# Antibody Fv designs against a Nitrospirota MerR family regulator

The binder covered a largely helical surface of the target, a MerR family transcriptional regulator from Nitrospirota, where acidic and aromatic side chains lay together. None of these binders was made or assayed, so all structures and outcomes are predictions.

Target sequence: MEDSIPKQLGPKEICGLLNLSHRQLDYWVLIGVVRPILEPHGKKVFKRFTDDDFYFLKEVKALTDEGFLVSKAAQKVRESWSKRIRQNGQEESAK

Starting Fv: VH: QVQLVQSGAEVKKPGSSVKVSCKASGYDFNYGGTNWVRQAPGQGLEWMGRVSALLGTTDYAEKFKKRVTITADKSTSTAYMELSSLRSEDTAVYYCARAISPGSPFAYWGQGTLVTVSS VL: EIVLTQSPDFQSVTPKEKVTITCSANSALEEVYWYQQKPDQSPKLWVHGTSNLLSGVPSRFSGSGSGTDFTLTINSLEAEDAATYYCHHEKNGRHTFGGGTKVEIK

This is the structural model for those sequences.
């Protein structure tokens, strides 16, 4: 029967899934919060985000919705992920 | 507690396909991806690809892209790896694995599934 | 395409002596991870972020390096350290492993 076809995660998909404006996403790319893969297609350059980029941006978005500046939000997410890895998940609880 | 439990060993003929399952428990299956890594006898580890259950996206290593299909079933928290057009060099232990956090190294591994391809 | 080259492939070492395992990349990496694998077992994550030991990893292990050259060191080899060690790198969702280094007790 019909299977789910994997999709590329471009800016449109990221913005839709995370309720971000394209301006917000462009700014976050510009300041280095996330670094998409750049794929040239003729005269245009397309941005491709990984599924890991999506999960990172999802956590950043949640913190910015709470009022954190995006650079601080990104720092907090990176620190949280590093702590989880160091502890090997044994102490980890769901947020 | 995080567990990844894989299906049992299989013996296959060249030219056939194999589908290995990996049932996850003890974590949010939709958070992050499930990766597949294989290891031929006496050889090193080789990443094959990943599926993200929430997004329905896949990413395959170039070597396997034309022969591998990795899927996820959210209702059973089970990932699958199917490898087609099997050859003897596909004889290996196949592992599912996942990170604690997305994009991190693999902290959790299944027990491995031996697939033997011989005529 | 990132390629990780481990050396040596194999070492047999007297107990209490130092073991040095190298992982060299064909281009600069931000970090590597290390795994320990014993016969008939799944790999275990051992070191992340080049130098950060996972909980439960003995302090006789250390990781270091930058750029293209990374090292896993066992200061004083114990019997339980006999295993194969793999380095690992991730970039843009893609994963690469070194070929492995088997360490045995002499």
């Amino acid at each position: 029967m019909e299977d789910s076809i994997p999709k590329q995660l471009g800016p449109k998909e990221i913005c839709g899934l995370l309720n971000l404006s394209h301006r917000q996403l462009d700014y976050w790319v510009l300041i280095g919060v996330v670094r998409p893969i750049l794929e040239p297609h003729g005269k245009k350059v397309f941005k491709r985000f990984t599924d890991d980029d999506f999960y990172f941006l999802k956590e950043v978005k949640a913190l910015t919705d709470e009022g954190f500046l995006v650079s601080k939000a990104a720092q907090k997410v990176r620190e949280s992920w590093s702590k989880r890895i160091r502890q090997n998940g044994q102490e980890e609880s769901a947020k | 507690q995080v567990q990844l439990v894989q299906s049992g060993a299989e013996v296959k003929k060249p030219g056939s396909s194999v589908k290995v399952s990996c049932k996850a428990s003890g974590y949010d299956f939709n958070y992050g991806g499930t990766n597949w890594v294989r290891q031929a006898p006496g050889q090193g580890l080789e990443w094959m690809g990943r599926v993200s259950a929430l997004l329905g996206t896949t990413d395959y290593a170039e070597k396997f892209k034309k022969r591998v299909t990795i899927t996820a079933d959210k209702s059973t928290s089970t990932a699958y790896m199917e490898l087609s057009s099997l050859r003897s060099e596909d004889t290996a232990v196949y592992y599912c694995a996942r990170a604690i956090s997305p994009g991190s190294p693999f902290a959790y591994w299944g027990q491995g599934t031996l697939v033997t391809v011989s005529s | 395409e990132i390629v990780l080259t481990q050396s040596p492939d194999f070492q047999s070492v007297t107990p209490k002596e130092k073991v040095t395992i190298t992982c060299s990349a064909n281009s600069a990496l931000e970090e590597v991870y290390w795994y320990q694998q014993k016969p008939d077992q799944s790999p275990k994550l051992w070191v992340h972020g080049t130098s950060n030991l996972l909980s439960g990893v003995p302090s006789r292990f250390s990781g270091s390096g930058s750029g293209t050259d990374f090292t896993l060191t066992i200061n004083s080899l114990e019997a339980e350290d006999a295993a194969t060690y793999y380095c690992h790198h991730e970039k843009n969702g893609r994963h690469t492993f070194g070929g492995g280094t088997k360490v045995e007790i002499k």

Numbering runs sequentially along each chain, without an antibody scheme. Initially, heavy-chain CDR-H1 and CDR-H2 met target D51, F54, Y55 and E59, while CDR-H3 reached target D52, W81, R84 and I85. Each variant was compared with the parent, the best design up to that point.

## Heavy-chain Y31->L and P105->K

Y31->L with P105->K produced far looser predicted binding than the parent. In CDR-H1, Y31 had packed against target Y55 and E59 and hydrogen-bonded to E59 and R84, which leucine's side chain cannot do. In CDR-H3, P105 had rested on target I85. The variant could not be placed reliably, leaving the cause unresolved.

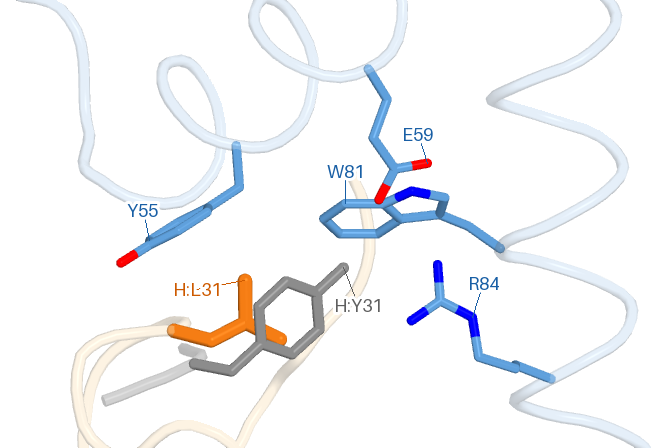
Heavy-chain Y31->L near target Y55, E59, W81 and R84, with the old side chain gray, the new one orange and target residues blue. Throughout, dashed lines are the polar contacts of just the one model drawn; a bond that most other predictions lack is treated as absent in the text.

## Heavy-chain G32->L

G32->L decreased predicted affinity. The CDR-H1 glycine had only grazed target Y55. Leucine packed against it, but the binder shifted, suggesting too little room for the added bulk.

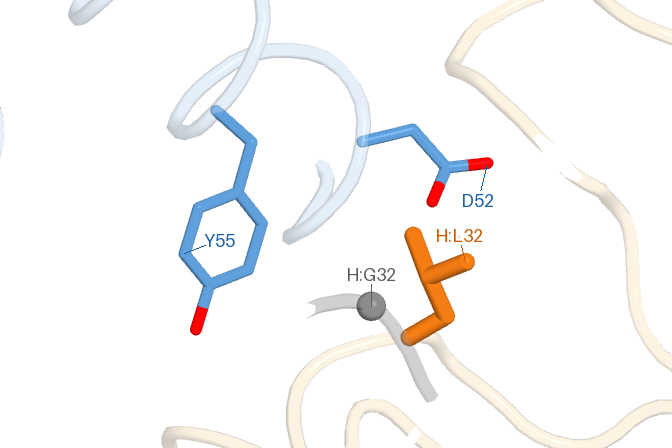
Heavy-chain G32->L with target D52 and Y55.

## Light-chain N52->L and L54->W

Against the parent, N52->L with L54->W was predicted to bind much more weakly. In CDR-L2, N52 had made no lasting contact, and L54 had leaned on target N88. Larger, nonpolar groups may suit this polar edge poorly, but no dependable binding mode emerged to show why.

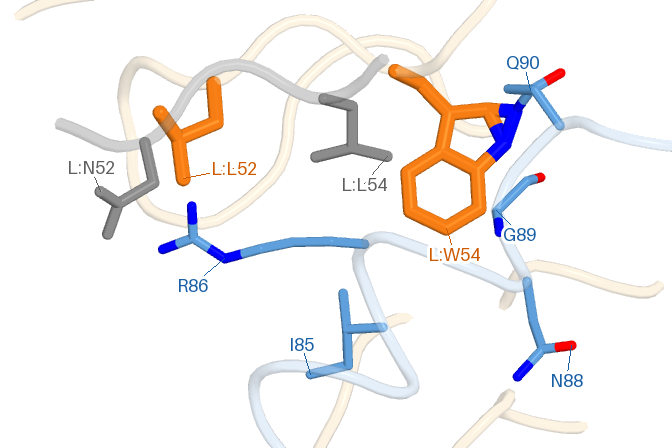
Light-chain N52->L and L54->W with target I85, R86 and N88.

## Heavy-chain L54->Y and P105->Y

Following L54->Y and P105->Y, the modelled complex was far less stable. L54 in CDR-H2 had packed against target F54, and P105 against target I85. The variant's placement was too uncertain to assign contacts. Both variants lacking P105 had now fared badly, hinting that proline shaped CDR-H3, though each carried another mutation.

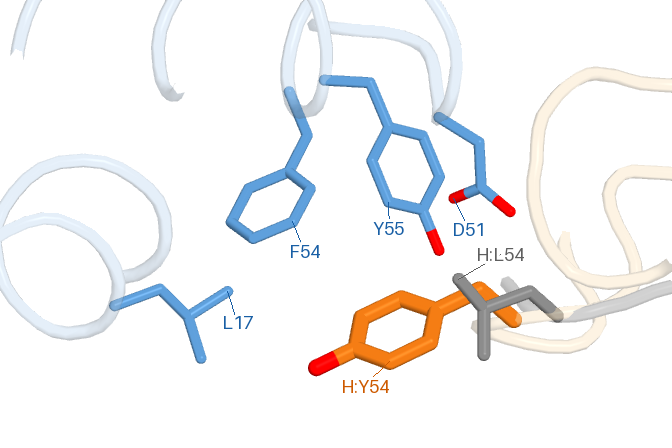
Heavy-chain L54->Y with target L17, D51, F54 and Y55.

## Heavy-chain A99->K and S101->T

A99->K with S101->T gave tighter predicted binding, and this variant became the parent. Where alanine had made no stable contact, the CDR-H3 lysine formed a salt bridge with target D52. Threonine kept serine's packing on target W81 and added R84. Heavy-chain T57 also gained a hydrogen bond to target D51, while some packing elsewhere disappeared. Charge pairing plausibly helped, but neither mutation was tried alone.

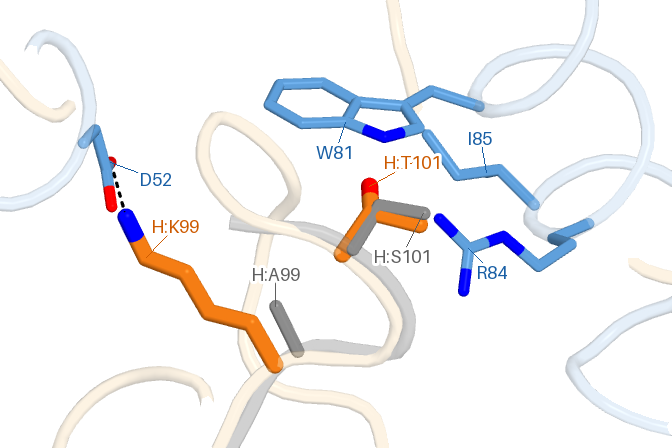
Heavy-chain A99->K and S101->T with target D52, W81, R84 and I85.

## Heavy-chain G103->F

G103->F increased predicted affinity and was carried forward. Phenylalanine preserved the CDR-H3 glycine's backbone hydrogen bond to target D52 and added packing against D52, D53, F56 and W81. The ring apparently filled vacant space beside the target's aromatics, outweighing a lost hydrogen bond between heavy-chain Y31 and target E59.

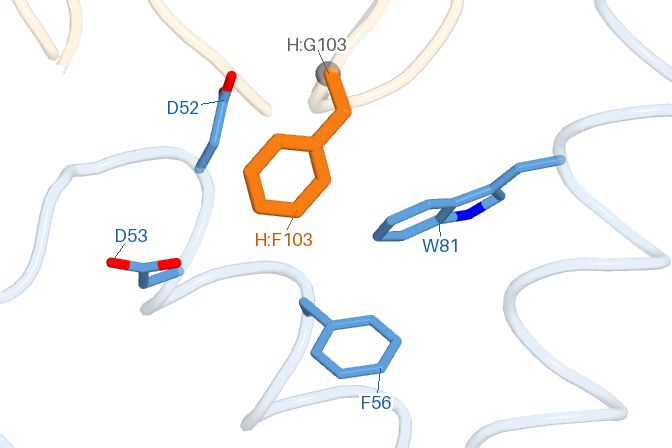
Heavy-chain G103->F with target D52, D53, F56 and W81.

## Heavy-chain T101->E and F103->G

T101->E with F103->G was computed to bind far more weakly than the parent. Glutamate kept threonine's packing and formed a salt bridge with target R84, but sat near negatively charged target E59. Glycine retained only the backbone bond to target D52. Losing the ring probably hurt, and repulsion may have added to the cost.

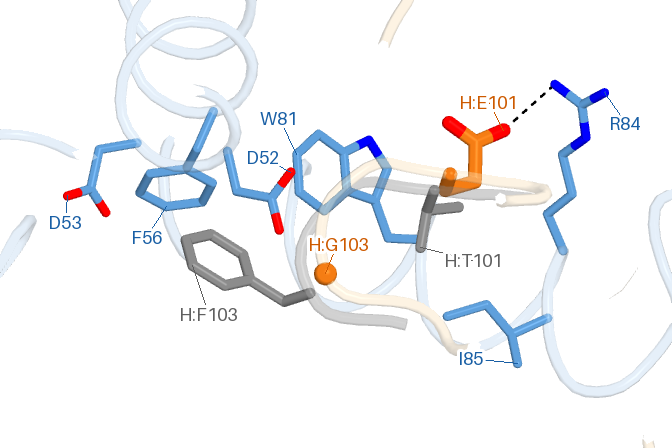
Heavy-chain T101->E and F103->G with target D52, F56, W81 and R84.

## Heavy-chain S52->D and L54->Y

Following S52->D and L54->Y, the predicted complex was more stable, and both CDR-H2 mutations were kept. Aspartate maintained serine's hydrogen bond to target Y55 and added packing there, despite the like charge of nearby target D51. Tyrosine packed on target F54, as leucine had. Heavy-chain Y31 regained its bond to target E59, while heavy-chain N30 lost its backbone bond to target Y55.

Credit could not be divided, but tyrosine's acceptance here pointed to P105->Y as the likelier problem in their earlier pairing.

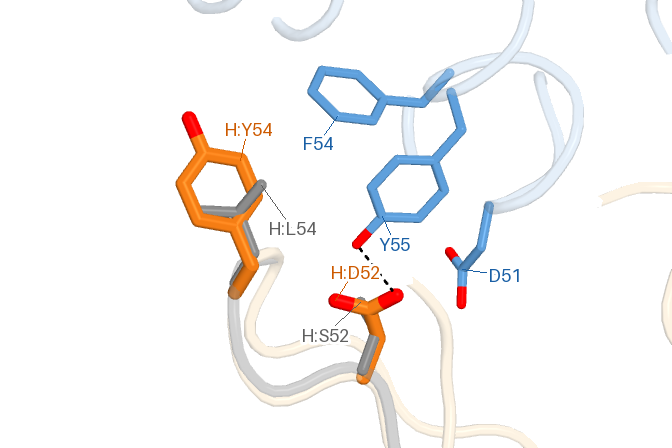
Heavy-chain S52->D and L54->Y with target D51, F54 and Y55.

## Heavy-chain G32->T and P102->T

G32->T with P102->T loosened predicted binding. G32 had by then acquired a backbone hydrogen bond to target Y55, which threonine lost. At CDR-H3 position 102, threonine kept proline's packing on target D52 and W81 but not Y55. Reduced contact with that tyrosine from both loops may explain the decline.

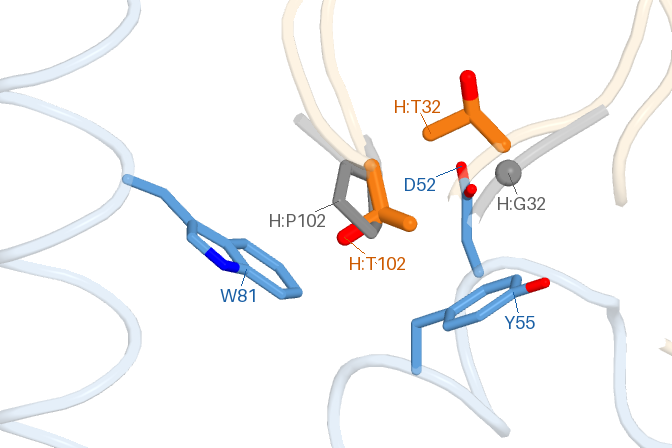
Heavy-chain G32->T and P102->T with target D52, Y55 and W81.

## Heavy-chain L55->D

L55->D sharply decreased predicted affinity. This CDR-H2 leucine had nestled among target L9, D51, F54 and Y55. Aspartate held none of those contacts, and heavy-chain T57 lost its hold on target L9 and D51. A short, negative side chain probably suited neither the hydrophobic patch nor its acidic rim.

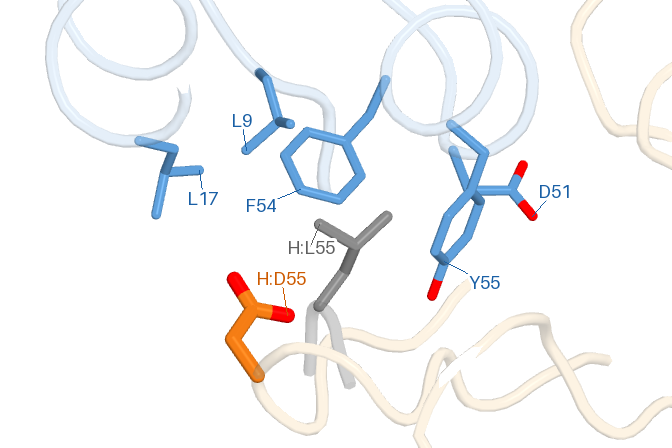
Heavy-chain L55->D with target L9, D51, F54 and Y55.

## Heavy-chain Y31->D and L55->K

Relative to the parent, Y31->D with L55->K was weaker in the predictions. Aspartate gave up tyrosine's packing and hydrogen bond and placed a like charge beside target E59. Lysine still packed on target L9 and F54 and formed a salt bridge with D51, though it lost target Y55. Its long, positive side chain seemed a better fit than aspartate at position 55, but its own effect was not isolated.

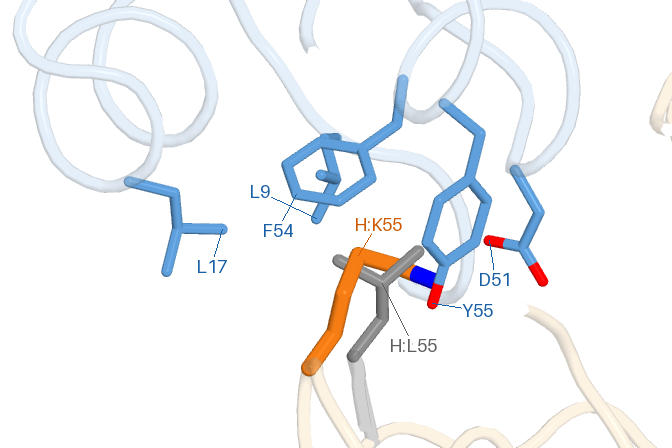
Heavy-chain L55->K with target L9, D51, F54 and Y55.

## Heavy-chain D52->P and G56->A

Following D52->P and G56->A in CDR-H2, the modelled complex was less stable. Proline removed the like charge near target D51 but also the hydrogen bond and packing with target Y55. Alanine lost glycine's faint contact with target K7. Heavy-chain T57 no longer bonded to target D51, so the loop may have been distorted.

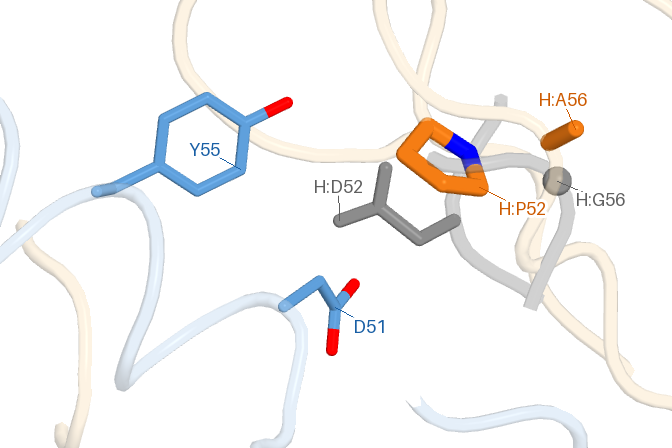
Heavy-chain D52->P and G56->A with target D51 and Y55.

## Heavy-chain G56->N and T101->N

G56->N with T101->N produced roughly equivalent predicted binding, and the parent stayed. N56 lost the glancing contact with target K7, and N101 packed on target W81 but no longer R84. Both positions apparently tolerated a neutral polar replacement.

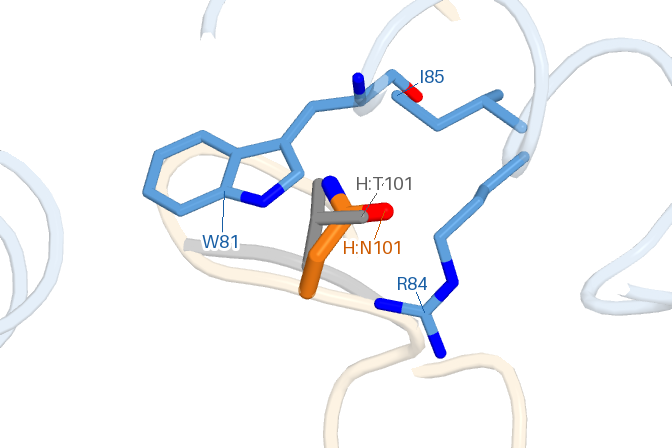
Heavy-chain T101->N with target W81, R84 and I85.

## Heavy-chain N30->E and light-chain S55->T

N30->E with S55->T did not appreciably alter predicted affinity, and neither was kept. In CDR-H1, glutamate turned a marginal contact with target Y55 into a backbone hydrogen bond. In CDR-L2, threonine traded serine's backbone bond to target N88 for a bond to the backbone of target R86. These peripheral bonds seemed to matter little.

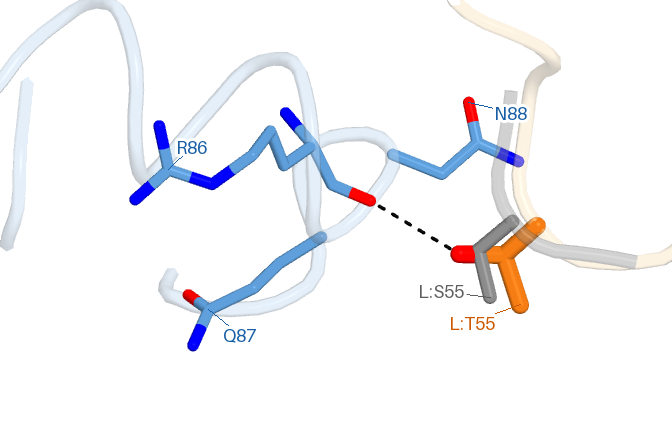
Light-chain S55->T with target R86, Q87 and N88.

## Heavy-chain T58->S and F103->Y

T58->S with F103->Y was predicted to be about level with the parent, which was retained. In CDR-H2, serine brushed only target P6, where threonine had also brushed S4 and K7. Tyrosine preserved the ring's contacts with target D52, F56 and W81, and swapped packing on D53 for a hydrogen bond. The ring seemed to count for more than the hydroxyl.

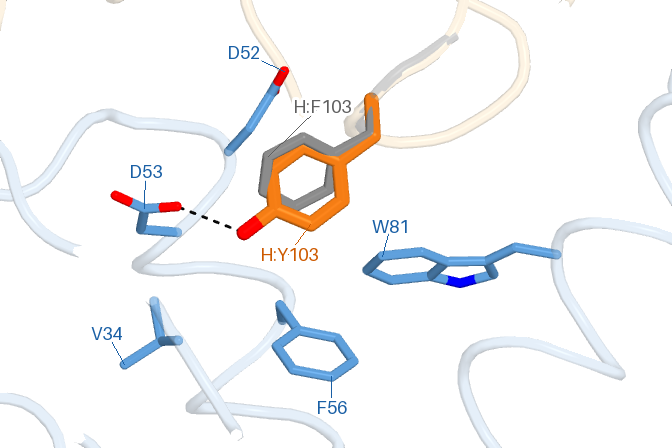
Heavy-chain F103->Y with target D52, D53, F56 and W81.

## Heavy-chain K99->A and I100->A

Following K99->A and I100->A, the computed complex was much less stable. The salt bridge to target D52 vanished. I100 had packed on target R84, N88 and G89 and made a backbone bond to R84, whereas alanine reached only I85. Heavy-chain F103 also lost its backbone bond to target D52, suggesting that the two side chains together had anchored CDR-H3.

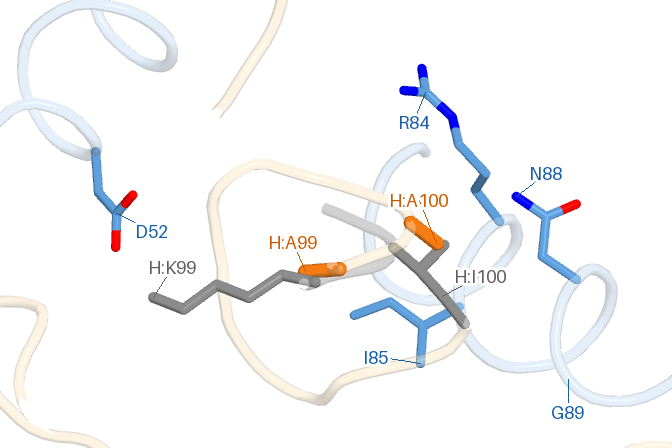
Heavy-chain K99->A and I100->A with target D52, R84, I85 and N88.

## The resulting design

The best design carried heavy-chain S52->D, L54->Y, A99->K, S101->T and G103->F. It was predicted to bind far better than the starting Fv, with a confidently modelled interface.

Final Fv: VH: QVQLVQSGAEVKKPGSSVKVSCKASGYDFNYGGTNWVRQAPGQGLEWMGRVDAYLGTTDYAEKFKKRVTITADKSTSTAYMELSSLRSEDTAVYYCARKITPFSPFAYWGQGTLVTVSS VL: EIVLTQSPDFQSVTPKEKVTITCSANSALEEVYWYQQKPDQSPKLWVHGTSNLLSGVPSRFSGSGSGTDFTLTINSLEAEDAATYYCHHEKNGRHTFGGGTKVEIK

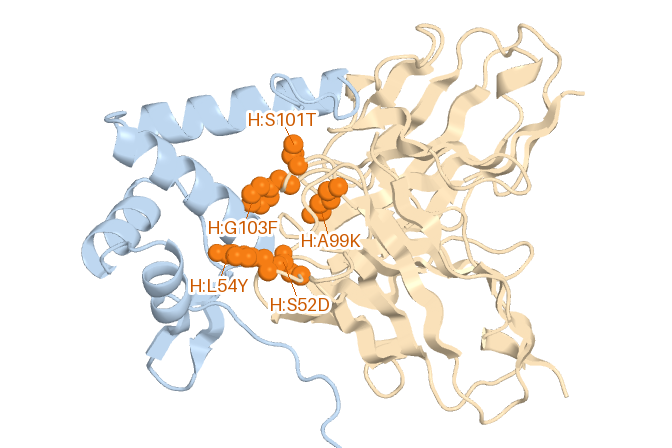
The final complex, with the target pale blue, the binder pale orange and mutated side chains as orange spheres.

## What this target wants from a binder

The predictions favored an interface carried by the heavy chain. The clearest preferences, supported by single mutations, were an aromatic ring at position 103 against target F56 and W81, leucine at 55 against target L9 and F54, and glycine at 32 beside target Y55.

Paired mutations also supported a positive heavy-chain side chain at 99 for target D52, a hydrophobic one at 100, and a neutral polar one at 101. They favored heavy-chain Y31 and P102 around target Y55, a hydrogen-bonding residue at 52, and tyrosine at 54 against target F54.

The predictions disfavored acidic residues at heavy-chain 55 and, less certainly, 31 and 101, all near target carboxylates, although aspartate was accepted at 52. They also argued for caution in replacing heavy-chain P105 or enlarging light-chain positions 52 and 54. An added salt bridge or hydrogen bond did not reliably improve predicted binding, particularly when packing was lost in the same variant.